Substitutions in a nanobody designed against Thermomonosporaceae CutA

Target, the divalent-cation tolerance protein CutA: MTDHVQVSTAAPTREAAVELLNSAVKARLAAGGQVTGPAVTAFWHLGEFGNGEEWAVTLKTTKDRYPELEAHLIEAHPWDNPEVSFTPLGGSAAYLDWVTRATS

Starting nanobody (VHH): QVQLVESGGGLVQAGGSLRLSCAASRSTFPLYLMGWYRQAPGKQRELVADITLGGKTNYADSVKGRFTIARDNAKNTAYLQMNSLKPEDTAVYYCNAAQDPYSDKQLWGQGTQVTVSS

A model of the two together, with the target as the first chain:
């Protein structure tokens, strides 16, 4: 059981993705992260299959900070149903300790 | 809240052309989907055309070859070029949009009247 999580969201432009990343890190809700892309996406919308292009945002934080990070991302995101998901994050002790300190 | 601002409707003779515009105000991100529905008196609102952020278009069969949808992503604006208009195209045209493909929520404009006389 880890106290650290990797959090994912996405945005329709690189600039929007960078804004989400920077705002979360500046607020100390995440220790750091990356924007990657563009990525091809696939989905069903209103009964039709579609493809799109998005920029993924990956963030590192603690389980304790995650609820605040989630709320921050949803509030900052203009979409009605943005992805905000997480997976457990394991890693080297020094790296994970840094994540904790940067989000304190 | 994103608002859709429509323009370009009016009265035109059969065979004529109109160009509708729809601009999204107060949006910081480009909208995933923009388009038009229309509703004639006593009929259900029907899809006319839409276009995704990536440029994929969809048209109702009744307008294919006559109407062209396009968008300017930098301005968050969509355009419907309506050529070879027929009296049966007479309706209120509503701009429609979706912010993202992960929700079924749709945004609607106030509507603009298009009237095609014989």
């Amino acid at each position: 059981m880890t106290d650290h999580v990797q959090v994912s969201t996405a945005a329709p432009t690189r600039e929007a993705a960078v804004e989400l990343l920077n705002s979360a890190v500046k607020a100390r809700l995440a220790a750091g992260g990356q924007v990657t892309g563009p990525a091809v996406t696939a989905f069903w919308h209103l009964g039709e299959f579609g493809n799109g292009e998005e920029w993924a945002v990956t963030l590192k934080t603690t389980k304790d900070r995650y609820p605040e990070l989630e709320a921050h991302l949803i509030e900052a995101h203009p979409w009605d149903n943005p992805e905000v998901s997480f997976t457990p994050l394991g890693g080297s002790a020094a790296y994970l300790d840094w994540v904790t300190r940067a989000t304190s | 809240q994103v608002q859709l601002v429509e323009s370009g409707g009016g009265l035109v003779q059969a065979g004529g052309s109109l160009r509708l515009s729809c601009a999204a105000s107060r949006s910081t991100f480009p909208l995933y989907l923009m388009g038009w529905y229309r509703q004639a008196p006593g009929k259900q609102r029907e899809l006319v055309a839409d276009i995704t952020l990536g440029g994929k278009t969809n048209y109702a069969d009744s307008v294919k070859g006559r109407f062209t949808i396009a968008r300017d992503n930098a301005k968050n604006t969509a355009y419907l070029q309506m050529n070879s208009l027929k009296p049966e195209d007479t309706a209120v045209y509503y701009c429609n949009a979706a912010q993202d493909p992960y929700s079924d929520k749709q945004l609607w404009g106030q509507g603009t009247q298009v009237t095609v006389s014989s």

The modelled site combined strand residues of CutA (F43, H45, E54) with loop residues (P12, T13, L46 and P78 to N81) and the helical A16. Nanobody CDR1 lay against target P12, T13, A16 and P78 and reached F43 and H45, while CDR3 spanned the aromatic side chains of F43, H45 and W79 and their polar neighbours. Residues are numbered sequentially along each chain, not by an antibody scheme. All structures and effects on binding were computed, and none was measured. Each design was built on, and compared with, the best sequence up to that point, termed the baseline; all substitutions were in the nanobody.

Following T28Q in CDR1, the nanobody was predicted to bind about as strongly as before. T28 had only grazed target P78, and the longer glutamine found no lasting partner. A peripheral position with so little to lose plausibly tolerated the exchange, which was not kept.

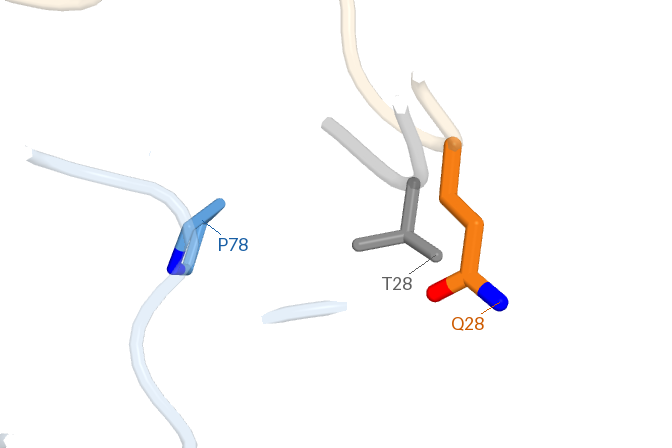
T28Q near target P78, with the old side chain in gray, the new one in orange and target residues in blue. Only one of the repeated predictions is pictured each time, with dashes for its possible hydrogen bonds; the text goes by what most predictions agree on, which may be fewer bonds.

With N58E+Y102K in place, predicted binding fell sharply. Y102 in CDR3 had packed against target F43, E54, W79 and N81, hydrogen bonding to E54 and, through its backbone, to N81. Lysine lacks the flat ring suited to that aromatic surface, while glutamate at CDR2 position 58 would bring a negative charge near target E48. The complex could not be modelled reliably, and either substitution might have been responsible.

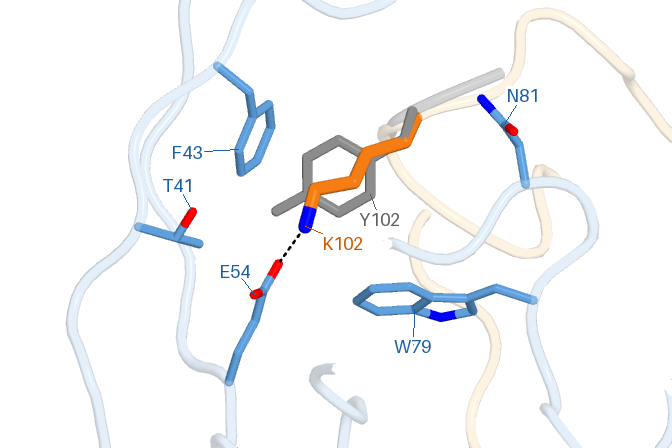
Y102K with target F43, E54, W79 and N81.

When the nanobody acquired Y102P alone, the complex was expected to be much less stable, and no dependable binding geometry emerged. Proline removes the aromatic ring and hydroxyl, has no backbone NH to donate and restricts the loop's conformation. Position 102 was thus sensitive in its own right, although these effects could not be separated.

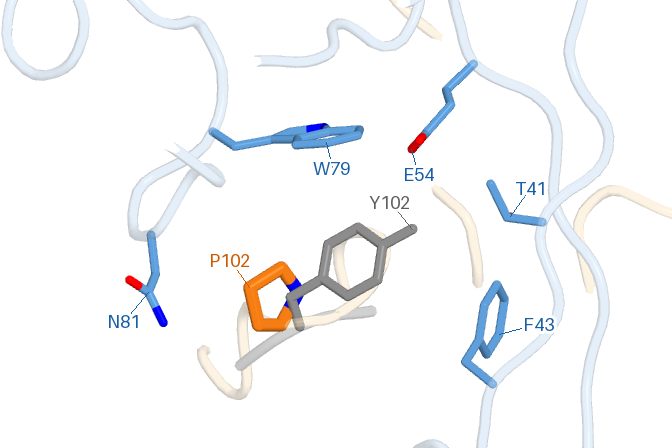
Y102P with target F43, E54, W79 and N81.

Following Q99D in CDR3, the nanobody was predicted to bind far more weakly. Q99 had hydrogen bonded to the backbone of target P78, and had both packed against W79 and bonded to it through its own backbone. The variant had no well-defined placement. Aspartate is shorter, cannot donate a side-chain hydrogen bond and would probably be repelled by target D80.

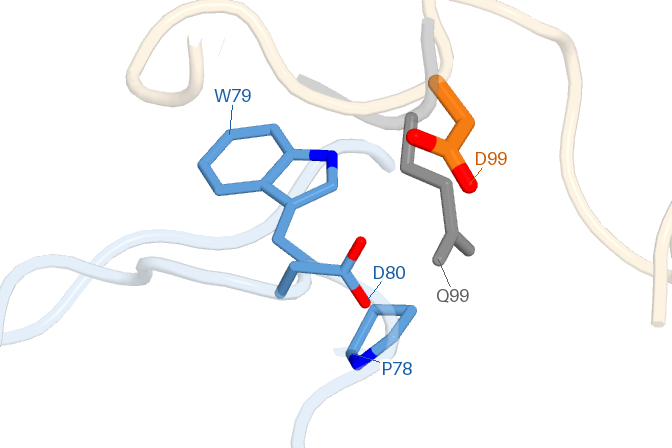
Q99D beside target P78, W79 and D80.

With P30M+K105L in place, computed binding dropped steeply, and the docking became uncertain. P30 in CDR1 had rested on target P12 and T13, and K105 in CDR3 had formed a salt bridge with D80. Methionine may have loosened a loop that proline held in shape, and leucine cannot pair with a carboxylate; the share due to each was unknown.

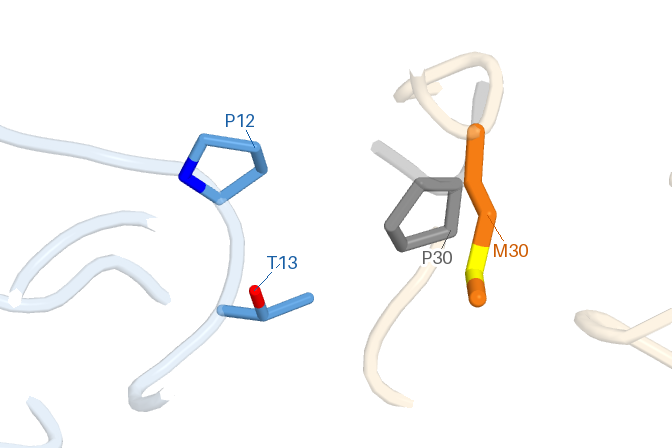
P30M beside target P12 and T13.

Once the nanobody carried P101V in CDR3, the modelled complex was about as stable as before. Valine packed on target F43 and H45 as proline had, suggesting that another compact nonpolar side chain could fill this space. Nanobody Y32 lost contact with H45, and Y102 with F43, at no evident net cost. The baseline retained proline.

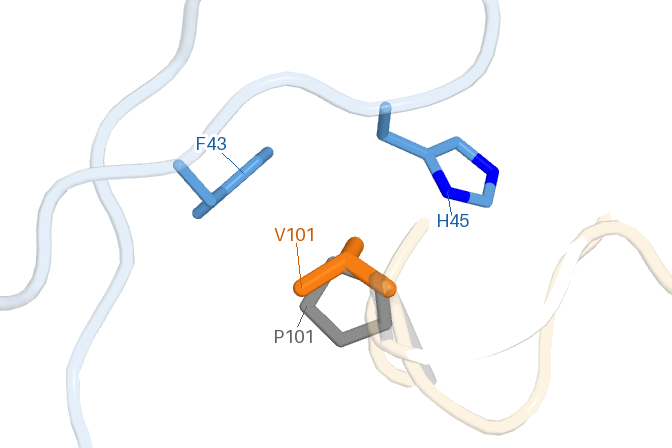
P101V against target F43 and H45.

Following T28M+D100F, predicted binding was much weaker, with no trustworthy model of the complex. D100 in CDR3 had packed on target W79 and hydrogen bonded to the backbone of D80 and N81, interactions that a phenyl ring could only partly replace. Since position 28 had tolerated glutamine, D100F was the likelier cause, though it was not tested alone.

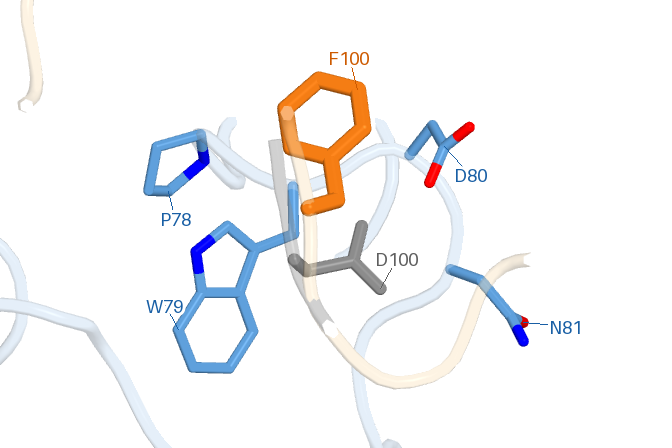
D100F with target P78, W79, D80 and N81.

With D104S in CDR3, predicted binding stayed roughly level. Serine gave up the aspartate's packing on target L46, and the nanobody shifted. Its Y32 gained contacts with target W79 and the E53 backbone, and its L33 met H45, while Y32 and P101 left H45 and P30 left T13. These changes may have offset one another, and the substitution was not adopted.

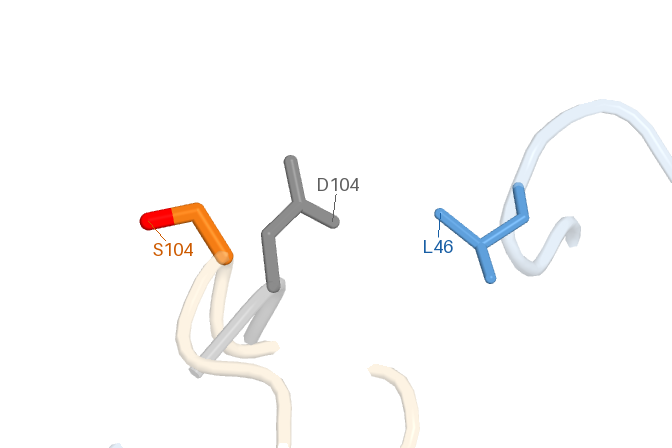
D104S beside target L46.

When the nanobody acquired N58H+Y102Q, the complex was expected to be far less stable, and its arrangement was unresolved. Glutamine can form hydrogen bonds but offers no ring to target F43 and W79. N58 had made only marginal contact with target E48, so loss of the tyrosine was the more plausible explanation, without excluding an effect of the histidine.

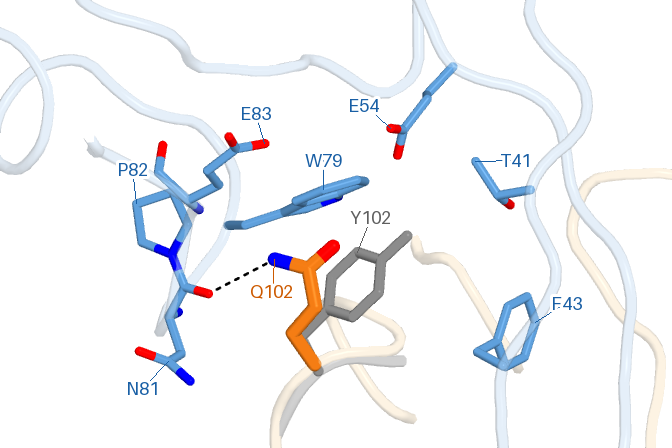
Y102Q with target F43, E54, W79 and N81.

Following D100E+D104E, the nanobody was predicted to bind much more weakly. E100 kept the hydrogen bonds to the target D80 and N81 backbone and added one from its own backbone to H45, while E104 still touched L46. However, the nanobody moved: Q99 lost its backbone bond to target W79, P101 traded H45 for W79, and K105 stopped packing on D80. The longer side chains may have displaced CDR3 despite conserving charge, although neither could be singled out.

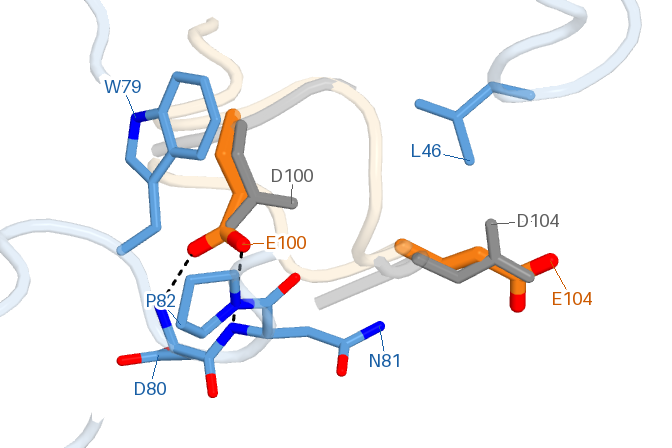
D100E+D104E with target L46, W79, D80 and N81.

With L53F+Y102F in place, computed binding fell markedly, and no convincing complex was obtained. Phenylalanine at 102 retained the ring but lacked the hydroxyl that had bonded to target E54. In CDR2, L53 had only brushed target P12, and a bulkier residue might not have fitted there. Either change could have contributed.

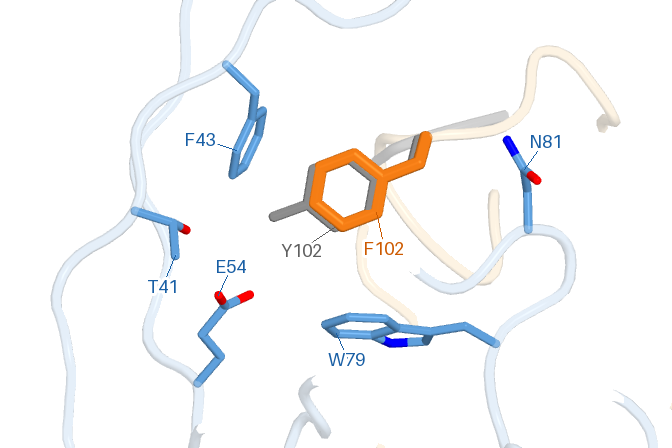
Y102F with target F43, E54, W79 and N81.

Once the nanobody carried Y32N+D104L, the complex was predicted to be much less stable and could not be positioned with confidence. Y32 in CDR1 had packed on target F43 and H45, a surface that the small, polar asparagine would cover poorly. The earlier tolerance of serine at 104 pointed towards Y32N, but did not rule out the leucine.

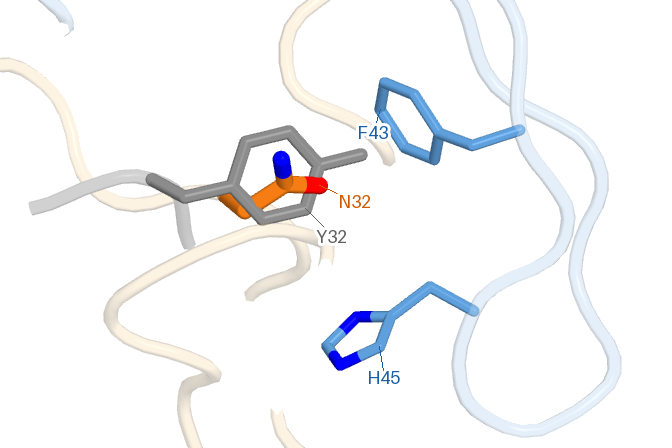
Y32N beside target F43 and H45.

Following F29Y in CDR1, the nanobody was predicted to bind more strongly. Tyrosine kept the packing on target A16 and P78 and added a hydrogen bond to E19 in the helix. Contacts with target P12 and H77 were lost, as was the bond from nanobody Q99 to the P78 backbone. A hydroxyl able to reach a carboxylate from the edge of a nonpolar patch apparently outweighed these losses, and F29Y entered the baseline.

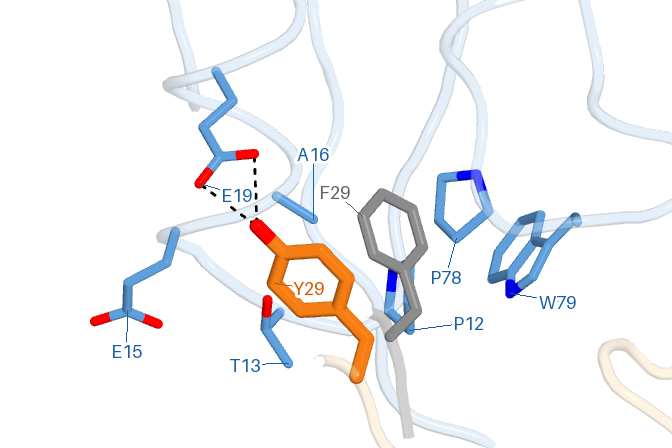
F29Y with target P12, A16, E19 and P78.

With A98I in CDR3, predicted binding fell sharply. Isoleucine packed on target H45, which alanine had scarcely reached, but the nanobody shifted. Its Y32 and P101 both left H45, and Q99 lost the hydrogen bond it made to target D80 in this baseline. New contacts from Y32 to target T41 and W79, and from L33 to H45, did not compensate. Crowding by the branched side chain was a possible cause, although a partly similar rearrangement had been tolerated with D104S.

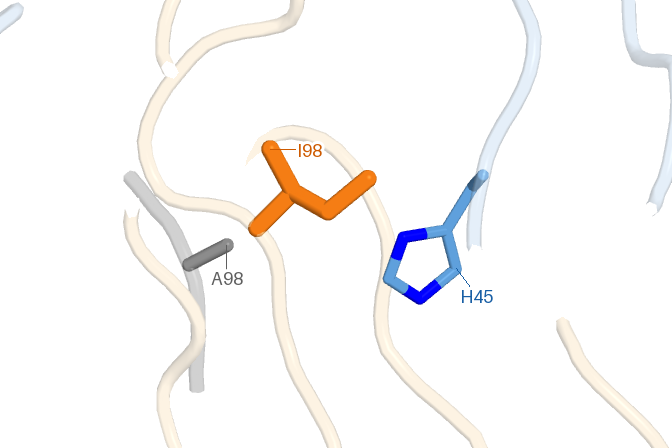
A98I beside target H45.

When the nanobody acquired N58K+D104M, the modelled complex was about as stable as before. K58 formed a salt bridge with target E48, M104 maintained the packing on L46, and nanobody Q99 switched its hydrogen bond from D80 to the P78 backbone. The new charge pair either contributed little or was offset by the methionine. This design was not carried forward.

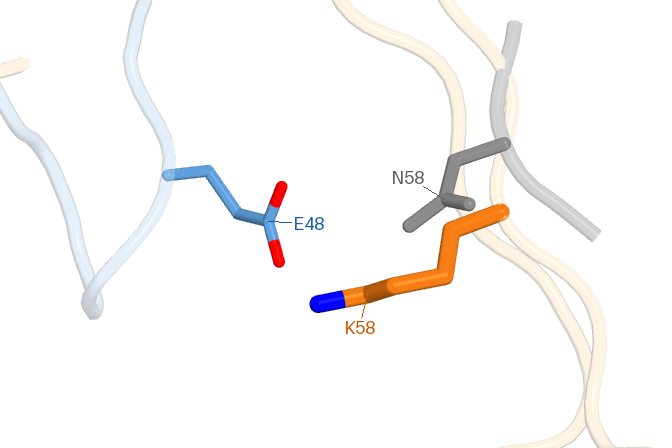
N58K beside target E48.

Following N58K+Q99R, predicted binding was stronger, and the pair joined F29Y in the baseline. K58 again bridged to target E48 and now also packed against it. R99 replaced the glutamine's hydrogen bond to target D80 with packing and a salt bridge. The neutral result of the preceding design and the loss with Q99D suggested that positive charge at 99 mattered, but arginine was not tested without K58.

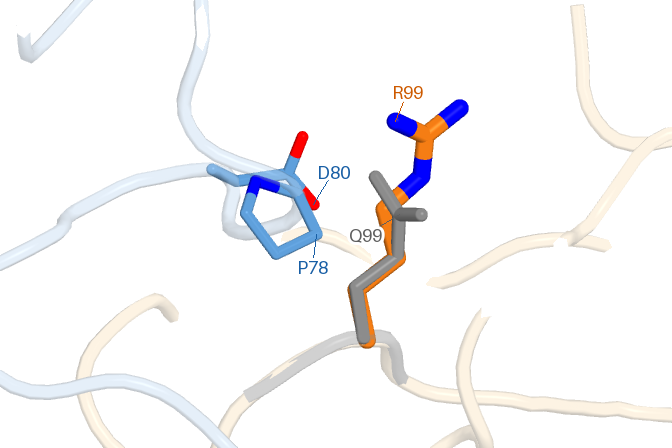
Q99R with target P78 and D80.

With D100M in place, computed binding dropped substantially. Methionine removed a negative charge close to target D80 and packed on W79, D80 and N81, but could not make the aspartate's hydrogen bond to the D80 backbone. Nanobody R99 also lost its salt bridge to D80 and K105 its packing there, although Y102 gained a bond to target T41. The short aspartate appeared to organize CDR3 against this loop, a role worth more than relief of the charge repulsion.

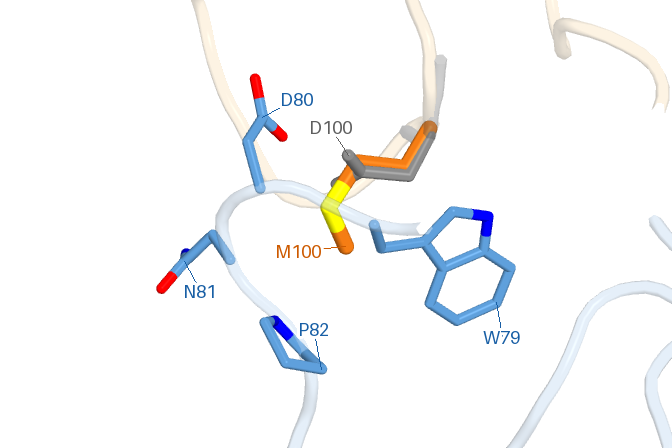
D100M with target W79, D80 and N81.

Once the nanobody carried L31I+G54N, the complex was expected to be more stable, and both substitutions were kept. In CDR2, N54 hydrogen bonded to the backbone of target N51, where glycine had made no persistent contact. Neither leucine nor isoleucine at CDR1 position 31 engaged the target steadily, but neighbouring P30 gained packing on target P12. The new hydrogen bond offered the most direct explanation, though I31 might have helped by adjusting its loop.

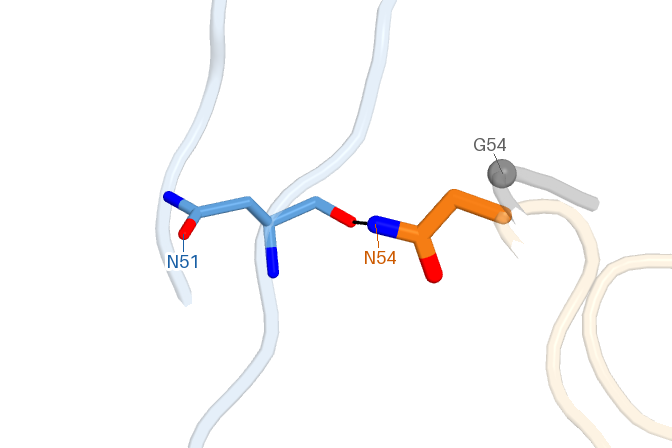
G54N beside target N51.

Following R99M+Y102F, the nanobody was predicted to bind more weakly, and the baseline was unchanged. M99 still packed on target D80 but lost the salt bridge and the hydrogen bond to the P78 backbone. F102 preserved the packing on target F43 and W79 and the backbone bond to N81, but not the bond to E54; nanobody Q106 also left L46. The decline despite largely conserved packing suggested that the polar groups contributed, in unknown proportions.

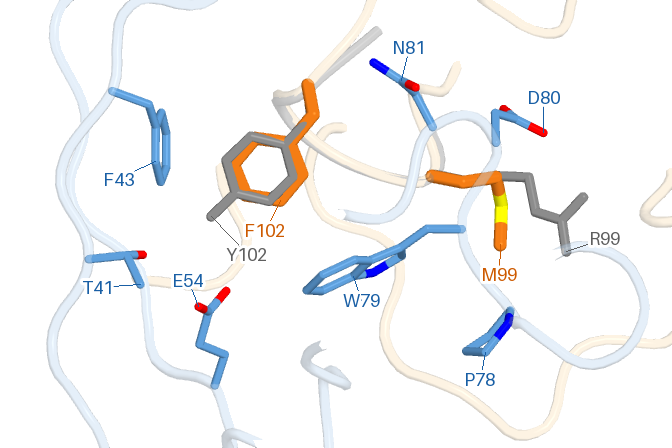
R99M+Y102F with target F43, E54, P78, W79, D80 and N81.

The best design overall carried F29Y+L31I+G54N+N58K+Q99R, had a confidently modelled interface and was predicted to bind far more strongly than the starting nanobody.

Its sequence was: QVQLVESGGGLVQAGGSLRLSCAASRSTYPIYLMGWYRQAPGKQRELVADITLNGKTKYADSVKGRFTIARDNAKNTAYLQMNSLKPEDTAVYYCNAARDPYSDKQLWGQGTQVTVSS

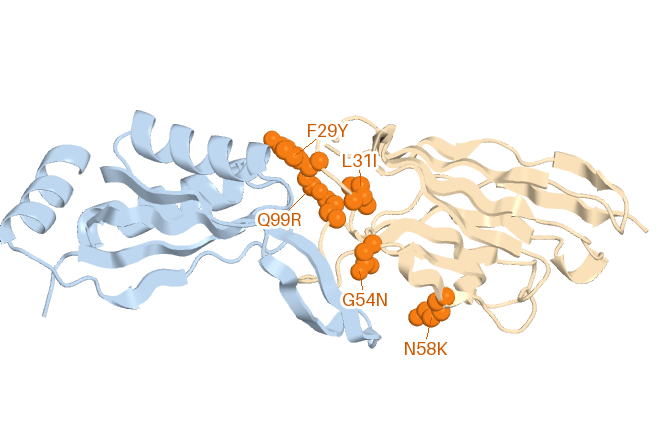
The whole final complex, with the target in pale blue, the nanobody in pale orange and side chains that differ from the start as orange spheres.

Overall, the predictions favored a ring-rich core against target F43, H45 and W79, supplied by nanobody Y32, a compact nonpolar residue at 101 and Y102, whose hydroxyl reached target E54. At the target P78 to N81 loop, they favored a short aspartate at 100 for backbone hydrogen bonding, flanked by R99 and K105 pairing with D80. Around this core, the best design placed P30 on target P12 and T13, and directed Y29 to E19, N54 to the N51 backbone, K56 to the F49 backbone and K58 to E48. Of the retained substitutions, only F29Y was shown to improve the prediction alone.

Nanobody positions 28 and 104 tolerated some variation. The predictions disfavored negative charge at 99, branched bulk at 98 and methionine at 100, and every design that replaced D100 or Y102 fared worse, often with a second substitution present. Added hydrophobic packing did not pay where it displaced the nanobody or removed hydrogen bonds; the favored designs preserved the core and added polar groups matched to the target's acidic side chains and exposed backbone.